Binder design against an Asteraceae UDP-glycosyltransferase

Target sequence: MAEHGGRRWRLVLTSTPFQGHMSHMLHLATFLHSKGFSITMAHSDLNRPDPSNHPGLTFLPLRDNLSATTDFAGVSQFLQTLNDNCRPHFQQYLVQIMNSQKEASASEKESIVVIHDNLMFFAGSVADDLGLPSIILRTSSASFFTAINIIPQLLEQGRFPVQGIPTFKFSFRNKSD

Starting minibinder: MLEELFVEFYRKNLELKENEDDPEISEKLIEEIIELMRKIEEEAEKIRENGELDDDDRMILLFFYIQKFFFYTNILN

Structure prediction before any mutation:
């Protein structure tokens, strides 16, 4: 699987609960799982995938304290509240799996990558706070380009020839203080 | 090298976006991108069979698979 010659890789994916966004993220999760990655799908209770349709994926319901009857002035307020409410449980989960790695053997350790759409910005912020790599997906457009924050890491290692790439239009997440 | 193939693959995808309204140019770019994806998977398999797939190669492959997924989603839509 993805752990040949070393660690297993755990991809922690999260998407806004809008049906189109969730559907795309679940299809991506299934595709990445077929490539040998271990998958945790962190999701709002507002749009709960059926785990029986996705054998082999791990699902993490995030406590967002929202219901279908919660009223918001608009989409911006809804998204801000969703992000604020999901953050503590998402952080708790990542800390728990990172702590379990401290005692694991080399064959049991997992490298952790966070993958999230641009509207679930809490996930990237938590990843930054914990020193984990994250990938931002712009799943709301017909022409999707993956924005990733790993480019500076590759530059430090001298492995990525950025000077030979004339136009990168990535959204980089700044580390928060 | 896997990095060099991926950089070329990424560049071709950007070129496709810049030319998406020109059917003749787009069709040629799509064919080139599909061939690059085949080469990337072939190179990754060689590295894996030799036991040489390191964490940086795996990160490149993760990014490649994400881009491959969205490439076909955009083409089929």
């Amino acid at each position: 699987m993805a752990e040949h010659g070393g660690r297993r890789w755990r991809l922690v994916l999260t998407s806004t609960p809008f049906q189109g966004h969730m559907s795309h993220m679940l299809h991506l999760a299934t595709f990445l799982h077929s490539k040998g990655f271990s998958i945790t799908m962190a999701h709002s209770d507002l749009n709960r995938p059926d785990p029986s349709n996705h054998p082999g994926l791990t699902f993490l319901p995030l406590r967002d304290n929202l219901s279908a009857t919660t009223d918001f002035a608009g989409v911006s307020q809804f998204l801000q509240t969703l992000n604020d409410n999901c953050r503590p449980h998402f952080q708790q989960y990542l800390v728990q799996i990172m702590n379990s790695q401290k005692e694991a053997s080399a064959s049991e350790k997992e490298s952790i990558v966070v993958i999230h759409d641009n509207l679930m910005f809490f996930a990237g912020s938590v990843a930054d706070d914990l020193g984990l790599p994250s990938i931002i997906l712009r799943t709301s457009s017909a022409s999707f380009f993956t924005a990733i924050n790993i480019i500076p890491q590759l530059l430090e290692q001298g492995r990525f020839p950025v000077q030979g790439i004339p136009t990168f239009k990535f959204s980089f997440r700044n580390k928060s203080d | 090298m896997l990095e060099e193939l991926f950089v070329e693959f990424y560049r071709k995808n950007l070129e496709l976006k810049e030319n998406e309204d020109d059917p003749e140019i787009s069709e040629k770019l799509i064919e080139e991108i599909i061939e690059l994806m085949r080469k990337i998977e072939e190179e990754a398999e060689k590295i894996r069979e030799n036991g040489e797939l390191d964490d940086d190669d795996r990160m490149i492959l993760l990014f490649f698979y994400i881009q491959k997924f969205f490439f076909y989603t955009n083409i089929l839509n």

No binder here was made or assayed, so all structures and outcomes are computed predictions.

1. The Asp56→Glu mutant seemed, by prediction, to bind about as strongly as the incumbent, the starting design. In the binder's third helix, Asp56 had formed a salt bridge with target Arg159, which the longer glutamate only grazed in a shifted pose. The bridge appeared dispensable, and the edit was not kept.

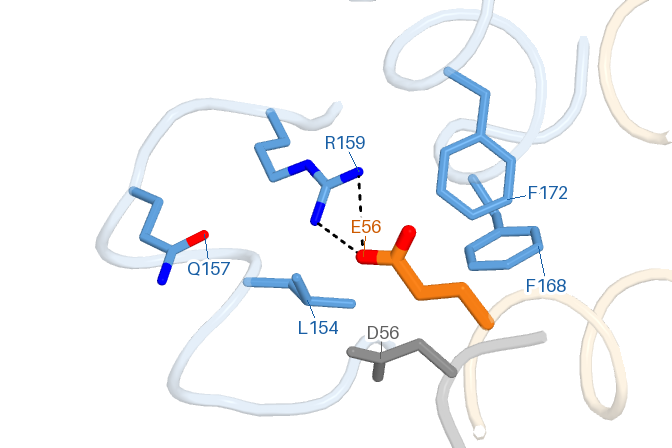
Asp56→Glu near target Arg159, with the old side chain gray, the new one orange and target residues blue. These views use one predicted model apiece and draw its polar contacts as dashes; the discussion ignores those that don't recur across predictions.

2. The call for Ile66→Leu was no change in predicted binding. This third-helix position traded target Leu32 for Leu28 and Ile135, while binder Leu62 also lost target Leu32. Either aliphatic shape apparently suited this greasy surface, and isoleucine stayed.

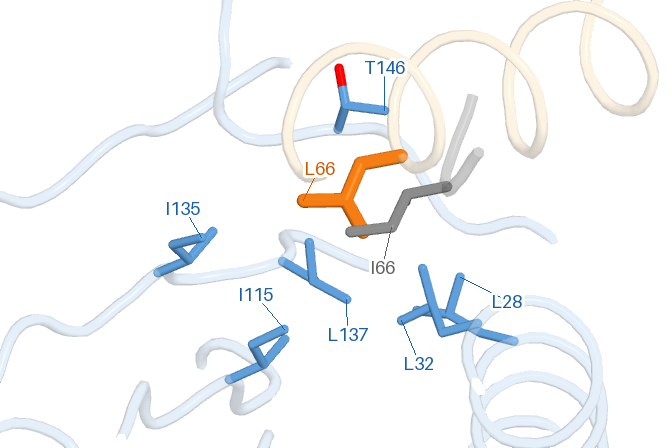
Ile66→Leu among target Leu28, Leu32 and Ile135.

3. Swapped into the incumbent's first helix, Lys17→Arg did not alter predicted binding. Lysine had rested against target Phe145, whereas arginine found no steady partner. Binder Phe69 and Phe70 gained target His24, and Phe70 lost target Phe144, perhaps an even exchange. Lysine was retained.

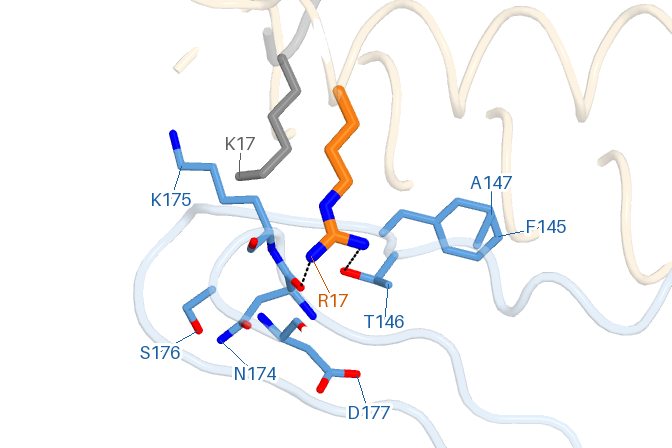
Lys17→Arg near target Phe145 and Thr146.

4. When Asp55→Glu and Phe69→Gln were modeled together, the complex was greatly destabilized, and the pair was dropped. No reliable pose emerged. In the third helix, Asp55 had lain against target Trp9, and Phe69 against target His27, Leu28 and Phe31. Replacing a well-packed ring with a polar amide was the likelier cause, though neither edit was tested alone.

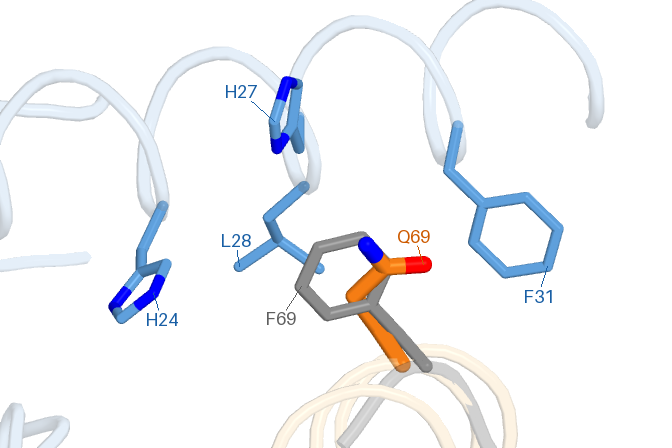
Phe69→Gln beside target His27, Leu28 and Phe31.

5. The Gln67→Trp mutant appeared to match the incumbent in predicted binding. Glutamine had only brushed target Phe145 from the third helix. In a shifted pose, tryptophan and binder Ile66 both reached target Phe170, but binder Phe63 left target Ile148. The added aromatic packing brought no net benefit and was not adopted.

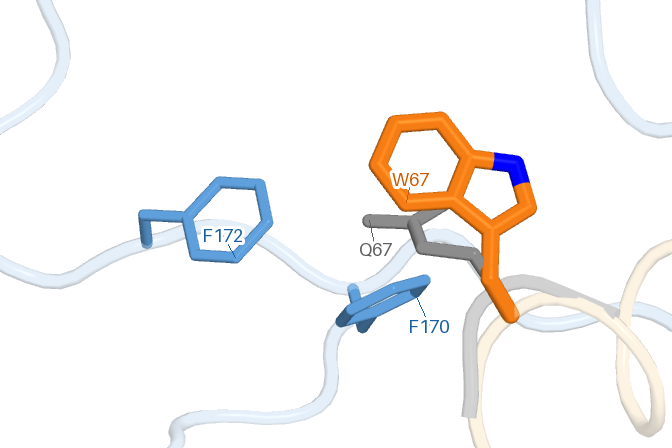
Gln67→Trp near target Phe170 and Phe172, with the old binder laid onto the new pose.

6. For Leu14→Ile, predicted binding was flat. Neither side chain at this first-helix position touched the target steadily. Binder Phe6 and Tyr10 picked up target Ile151 while binder Phe63 lost target Ile148, changes that may have offset each other. Leucine remained.

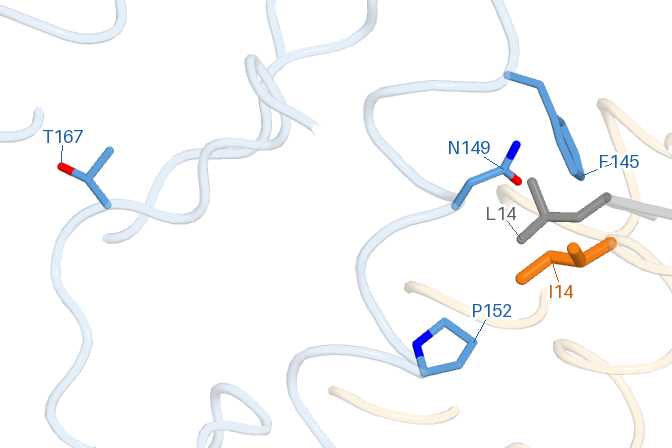
Leu14→Ile with target Phe145, Asn149 and Pro152.

7. Introduced together, Tyr65→Gly and Phe69→Trp severely impaired predicted binding and were discarded. The binder could not be placed with confidence. Its Tyr65 had covered target Phe31, Lys35 and Phe37, one helical turn from Phe69. Glycine removed that packing and may have weakened the helix, while tryptophan may have been too bulky; their effects could not be separated.

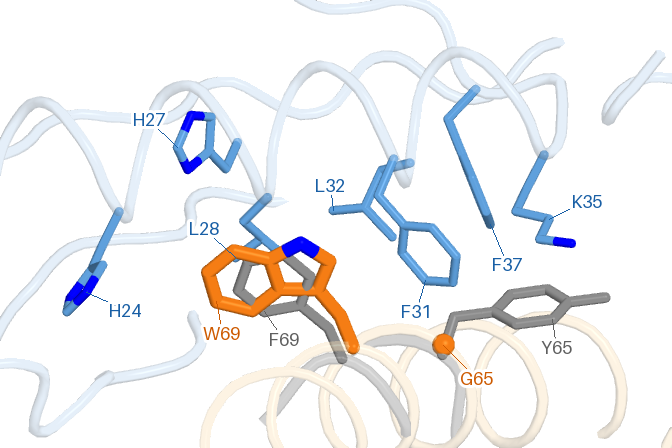
Tyr65→Gly and Phe69→Trp near target His27, Phe31 and Phe37, with the mutant laid onto the earlier design's pose.

8. Modeling Leu14→Val with Leu62→Asp left the complex far less stable, so the incumbent stood. There was no dependable pose to inspect. Binder Leu14 had lacked a steady partner, but Leu62, in the third helix, had nestled among target Leu11, Leu32, Phe37 and Ile135. Burying a carboxylate in that nonpolar pocket was the more plausible cause.

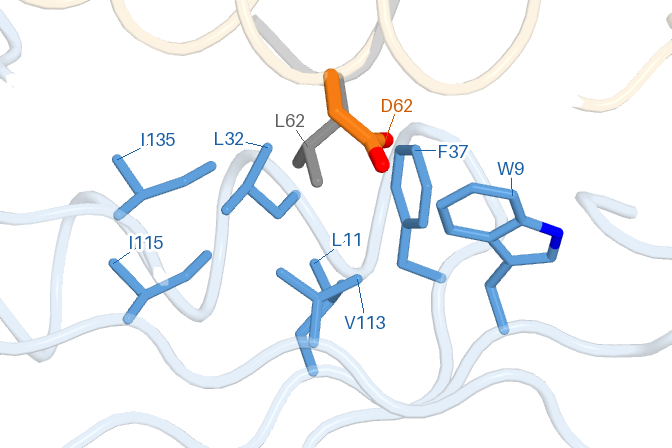
Leu62→Asp among target Leu11, Leu32, Phe37 and Ile135, with the mutant laid onto the earlier design's pose.

9. The mutant carrying Tyr10→Ile and Phe69→His was predicted to bind far less strongly than the incumbent and was set aside. Tyrosine had reached from the first helix to target Phe168 and Phe170, but isoleucine held no steady contact. Histidine kept target His27, Leu28 and Phe31 as neighbors, though with a smaller, more polar ring. Either edit, or both, could have been responsible.

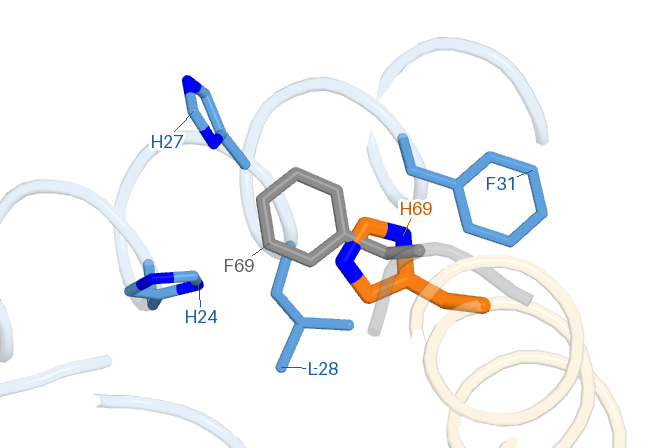
Phe69→His beside target His27, Leu28 and Phe31.

10. The prediction for Leu62→Lys with Phe63→Asn was that binding fell sharply, and neither was kept. No trustworthy pose was found. Lysine brought a charge to the position that had filled the target's Leu11 and Phe37 pocket, while asparagine replaced a ring that had leaned on target Ile148. Together with the aspartate mutant, this suggested that the pocket disfavored charge of either sign, though both tests included a second edit.

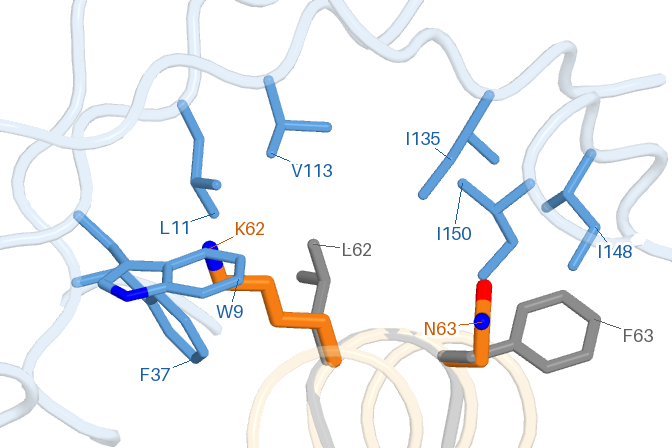
Leu62→Lys and Phe63→Asn near target Leu11, Phe37 and Ile148, with the mutant laid onto the earlier design's pose.

11. Placed in the incumbent, Leu62→Met and Phe69→Leu impaired predicted binding and were rejected. Methionine stayed in the pocket, exchanging target Leu32 for Trp9, and leucine kept target His27 and Leu28 but lost Phe31. The pose shifted, moving binder Phe63 from target Ile148 to Phe172. The loss was milder than with charged or polar replacements, suggesting that hydrophobicity helped but shape also mattered.

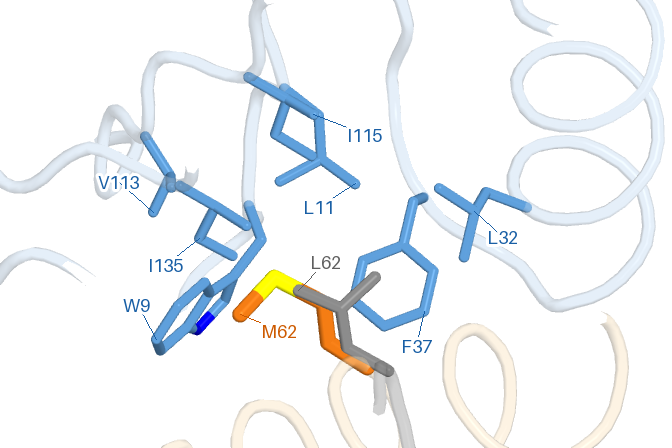
Leu62→Met among target Trp9, Leu11, Phe37 and Ile135.

12. When Glu3→Arg and Arg58→Met were modeled, the complex was stabilized, and this mutant became the incumbent. In the first helix, Glu3 had only skimmed target Phe160, and arginine had no steady contact. In the third, Arg58 had hydrogen-bonded to the backbone of target Ala2, His4 and Arg7 and lain against target Glu3 and Trp9. Methionine gave up those bonds and packed against target Ala2, Trp9 and Phe37 in a shifted pose. A nonpolar chain may have suited those rings better, but neither edit was isolated.

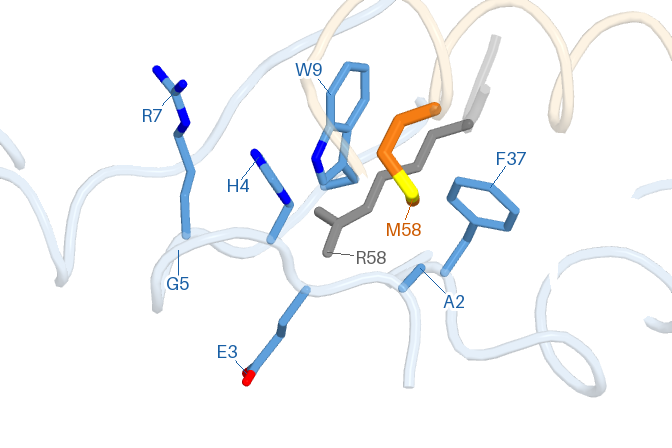
Arg58→Met near target Ala2, Arg7, Trp9 and Phe37.

13. The mutant with Phe63→Met and Tyr65→Phe seemed, in the model, to bind about as well as the new incumbent, which stayed. Binder Phe63 had by then settled against target Ile135 and Phe168; methionine kept only the latter, and binder Leu62 gained target Ile115 as the pose moved. Phe65 retained target Phe31, Lys35 and Phe37, suggesting that the tyrosine hydroxyl contributed little.

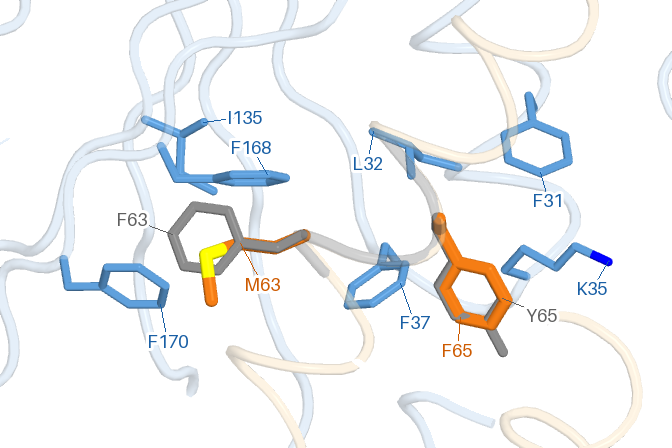
Phe63→Met and Tyr65→Phe near target Phe31, Phe37, Ile135 and Phe168, with the old binder laid onto the new pose.

14. For Phe63→Gln, the computed verdict was level binding. The pose shifted, and firm packing on target Ile135 and Phe168 gave way to glancing contacts with target Ile135, Ile148, Asn149 and Ile151. Phenylalanine was retained, but this tolerance of an amide pointed to Leu62→Lys as the likelier problem in mutant 10.

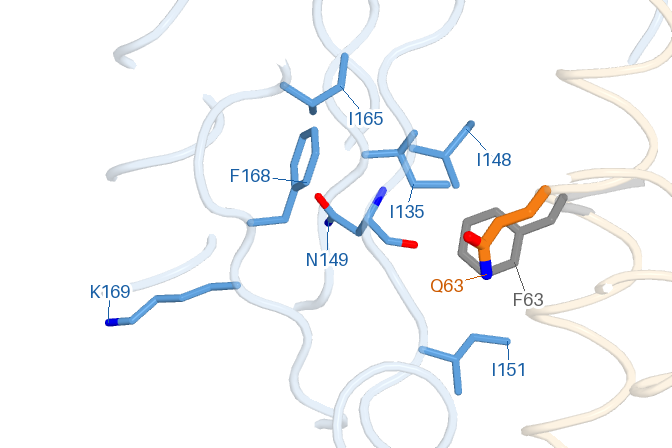
Phe63→Gln among target Ile135, Ile148, Asn149 and Phe168.

15. Swapped into the third helix, Lys68→Leu weakened predicted binding and was not carried forward. Leucine packed against target Phe31, which lysine had scarcely touched. Binder Tyr10 also gained a hydrogen bond to target Asn149, and binder Glu41 a salt bridge with target Lys35. These added contacts did not explain the loss.

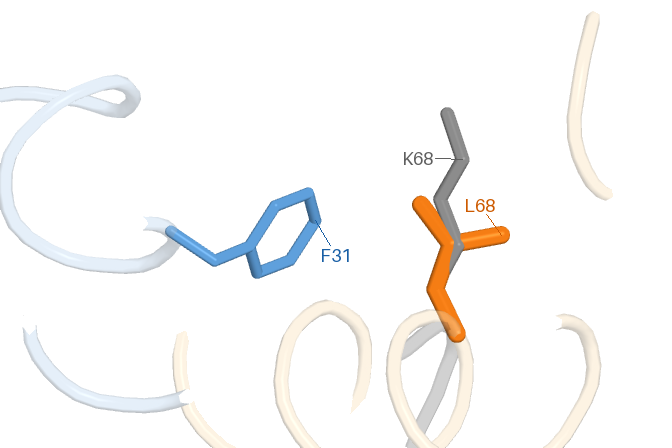
Lys68→Leu beside target Phe31.

16. When Lys17→Glu was modeled, the stability of the complex was essentially unaffected. Lysine had no steady partner in this incumbent, and glutamate merely grazed target Ala142 in a shifted pose. This peripheral position seemed indifferent to the sign of its charge, and lysine stayed.

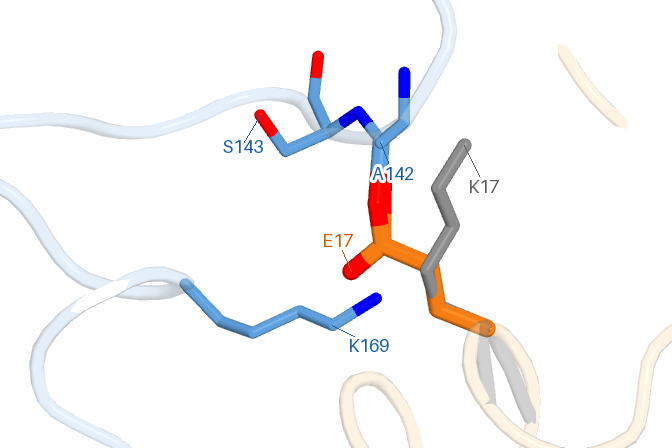
Lys17→Glu near target Ala142 and Ser143, with the old binder laid onto the new pose.

17. The Ile75→Tyr mutant was predicted to bind more strongly than the incumbent and replaced it. Near the end of the third helix, neither isoleucine nor tyrosine touched the target steadily. The pose shifted, but no direct contact accounted for the gain.

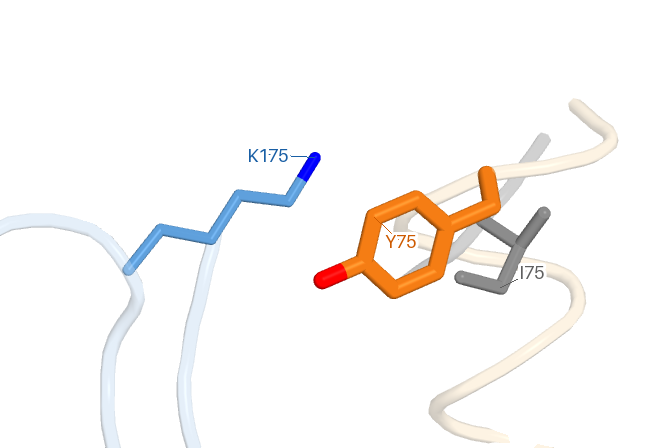
Ile75→Tyr with target Lys175.

The best design carried Glu3→Arg, Arg58→Met and Ile75→Tyr, and was predicted to bind far better than the start, with a confidently modeled interface.

Final sequence: MLRELFVEFYRKNLELKENEDDPEISEKLIEEIIELMRKIEEEAEKIRENGELDDDDMMILLFFYIQKFFFYTNYLN

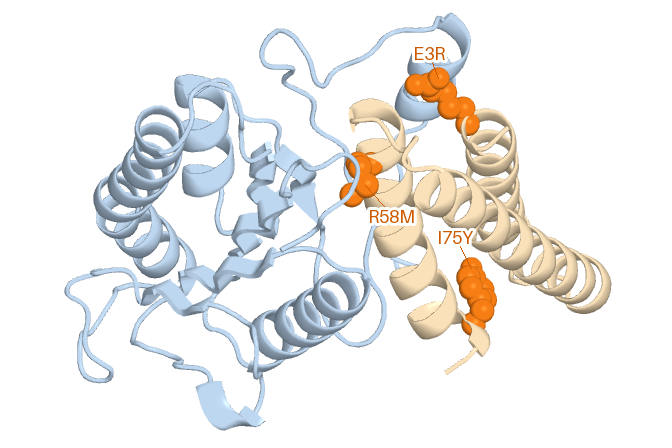
The whole final complex, with the target pale blue, the binder pale orange and side chains that differ from the start as orange spheres.

The predictions favored a largely hydrophobic third helix, with Leu62 among target Leu11, Leu32, Phe37, Val113 and Ile135, and Phe69 against target His27, Leu28 and Phe31. Every replacement at those positions lost ground, though always alongside another edit. Binder position 65 suited either Tyr or Phe, and 66 either Ile or Leu. Binder Met58 lay against target Trp9 and Phe37, while binder Phe70 met target Leu137, Phe144, Phe145 and Phe172. In the first helix, Arg3, Phe6 and Val7 gathered around target Leu155, and Tyr10 met target Ile148. Salt bridges joined binder Arg11 to target Glu156 and binder Asp55 to target Arg7.

Binder positions 17, 56, 63 and 67 tolerated change. The models favored Tyr75 and Lys68 for reasons the contacts left unclear, the latter despite nearby target Lys35. They argued against charge at 62, polar or differently sized side chains at 69, glycine at 65, and assuming that more contacts meant tighter predicted binding.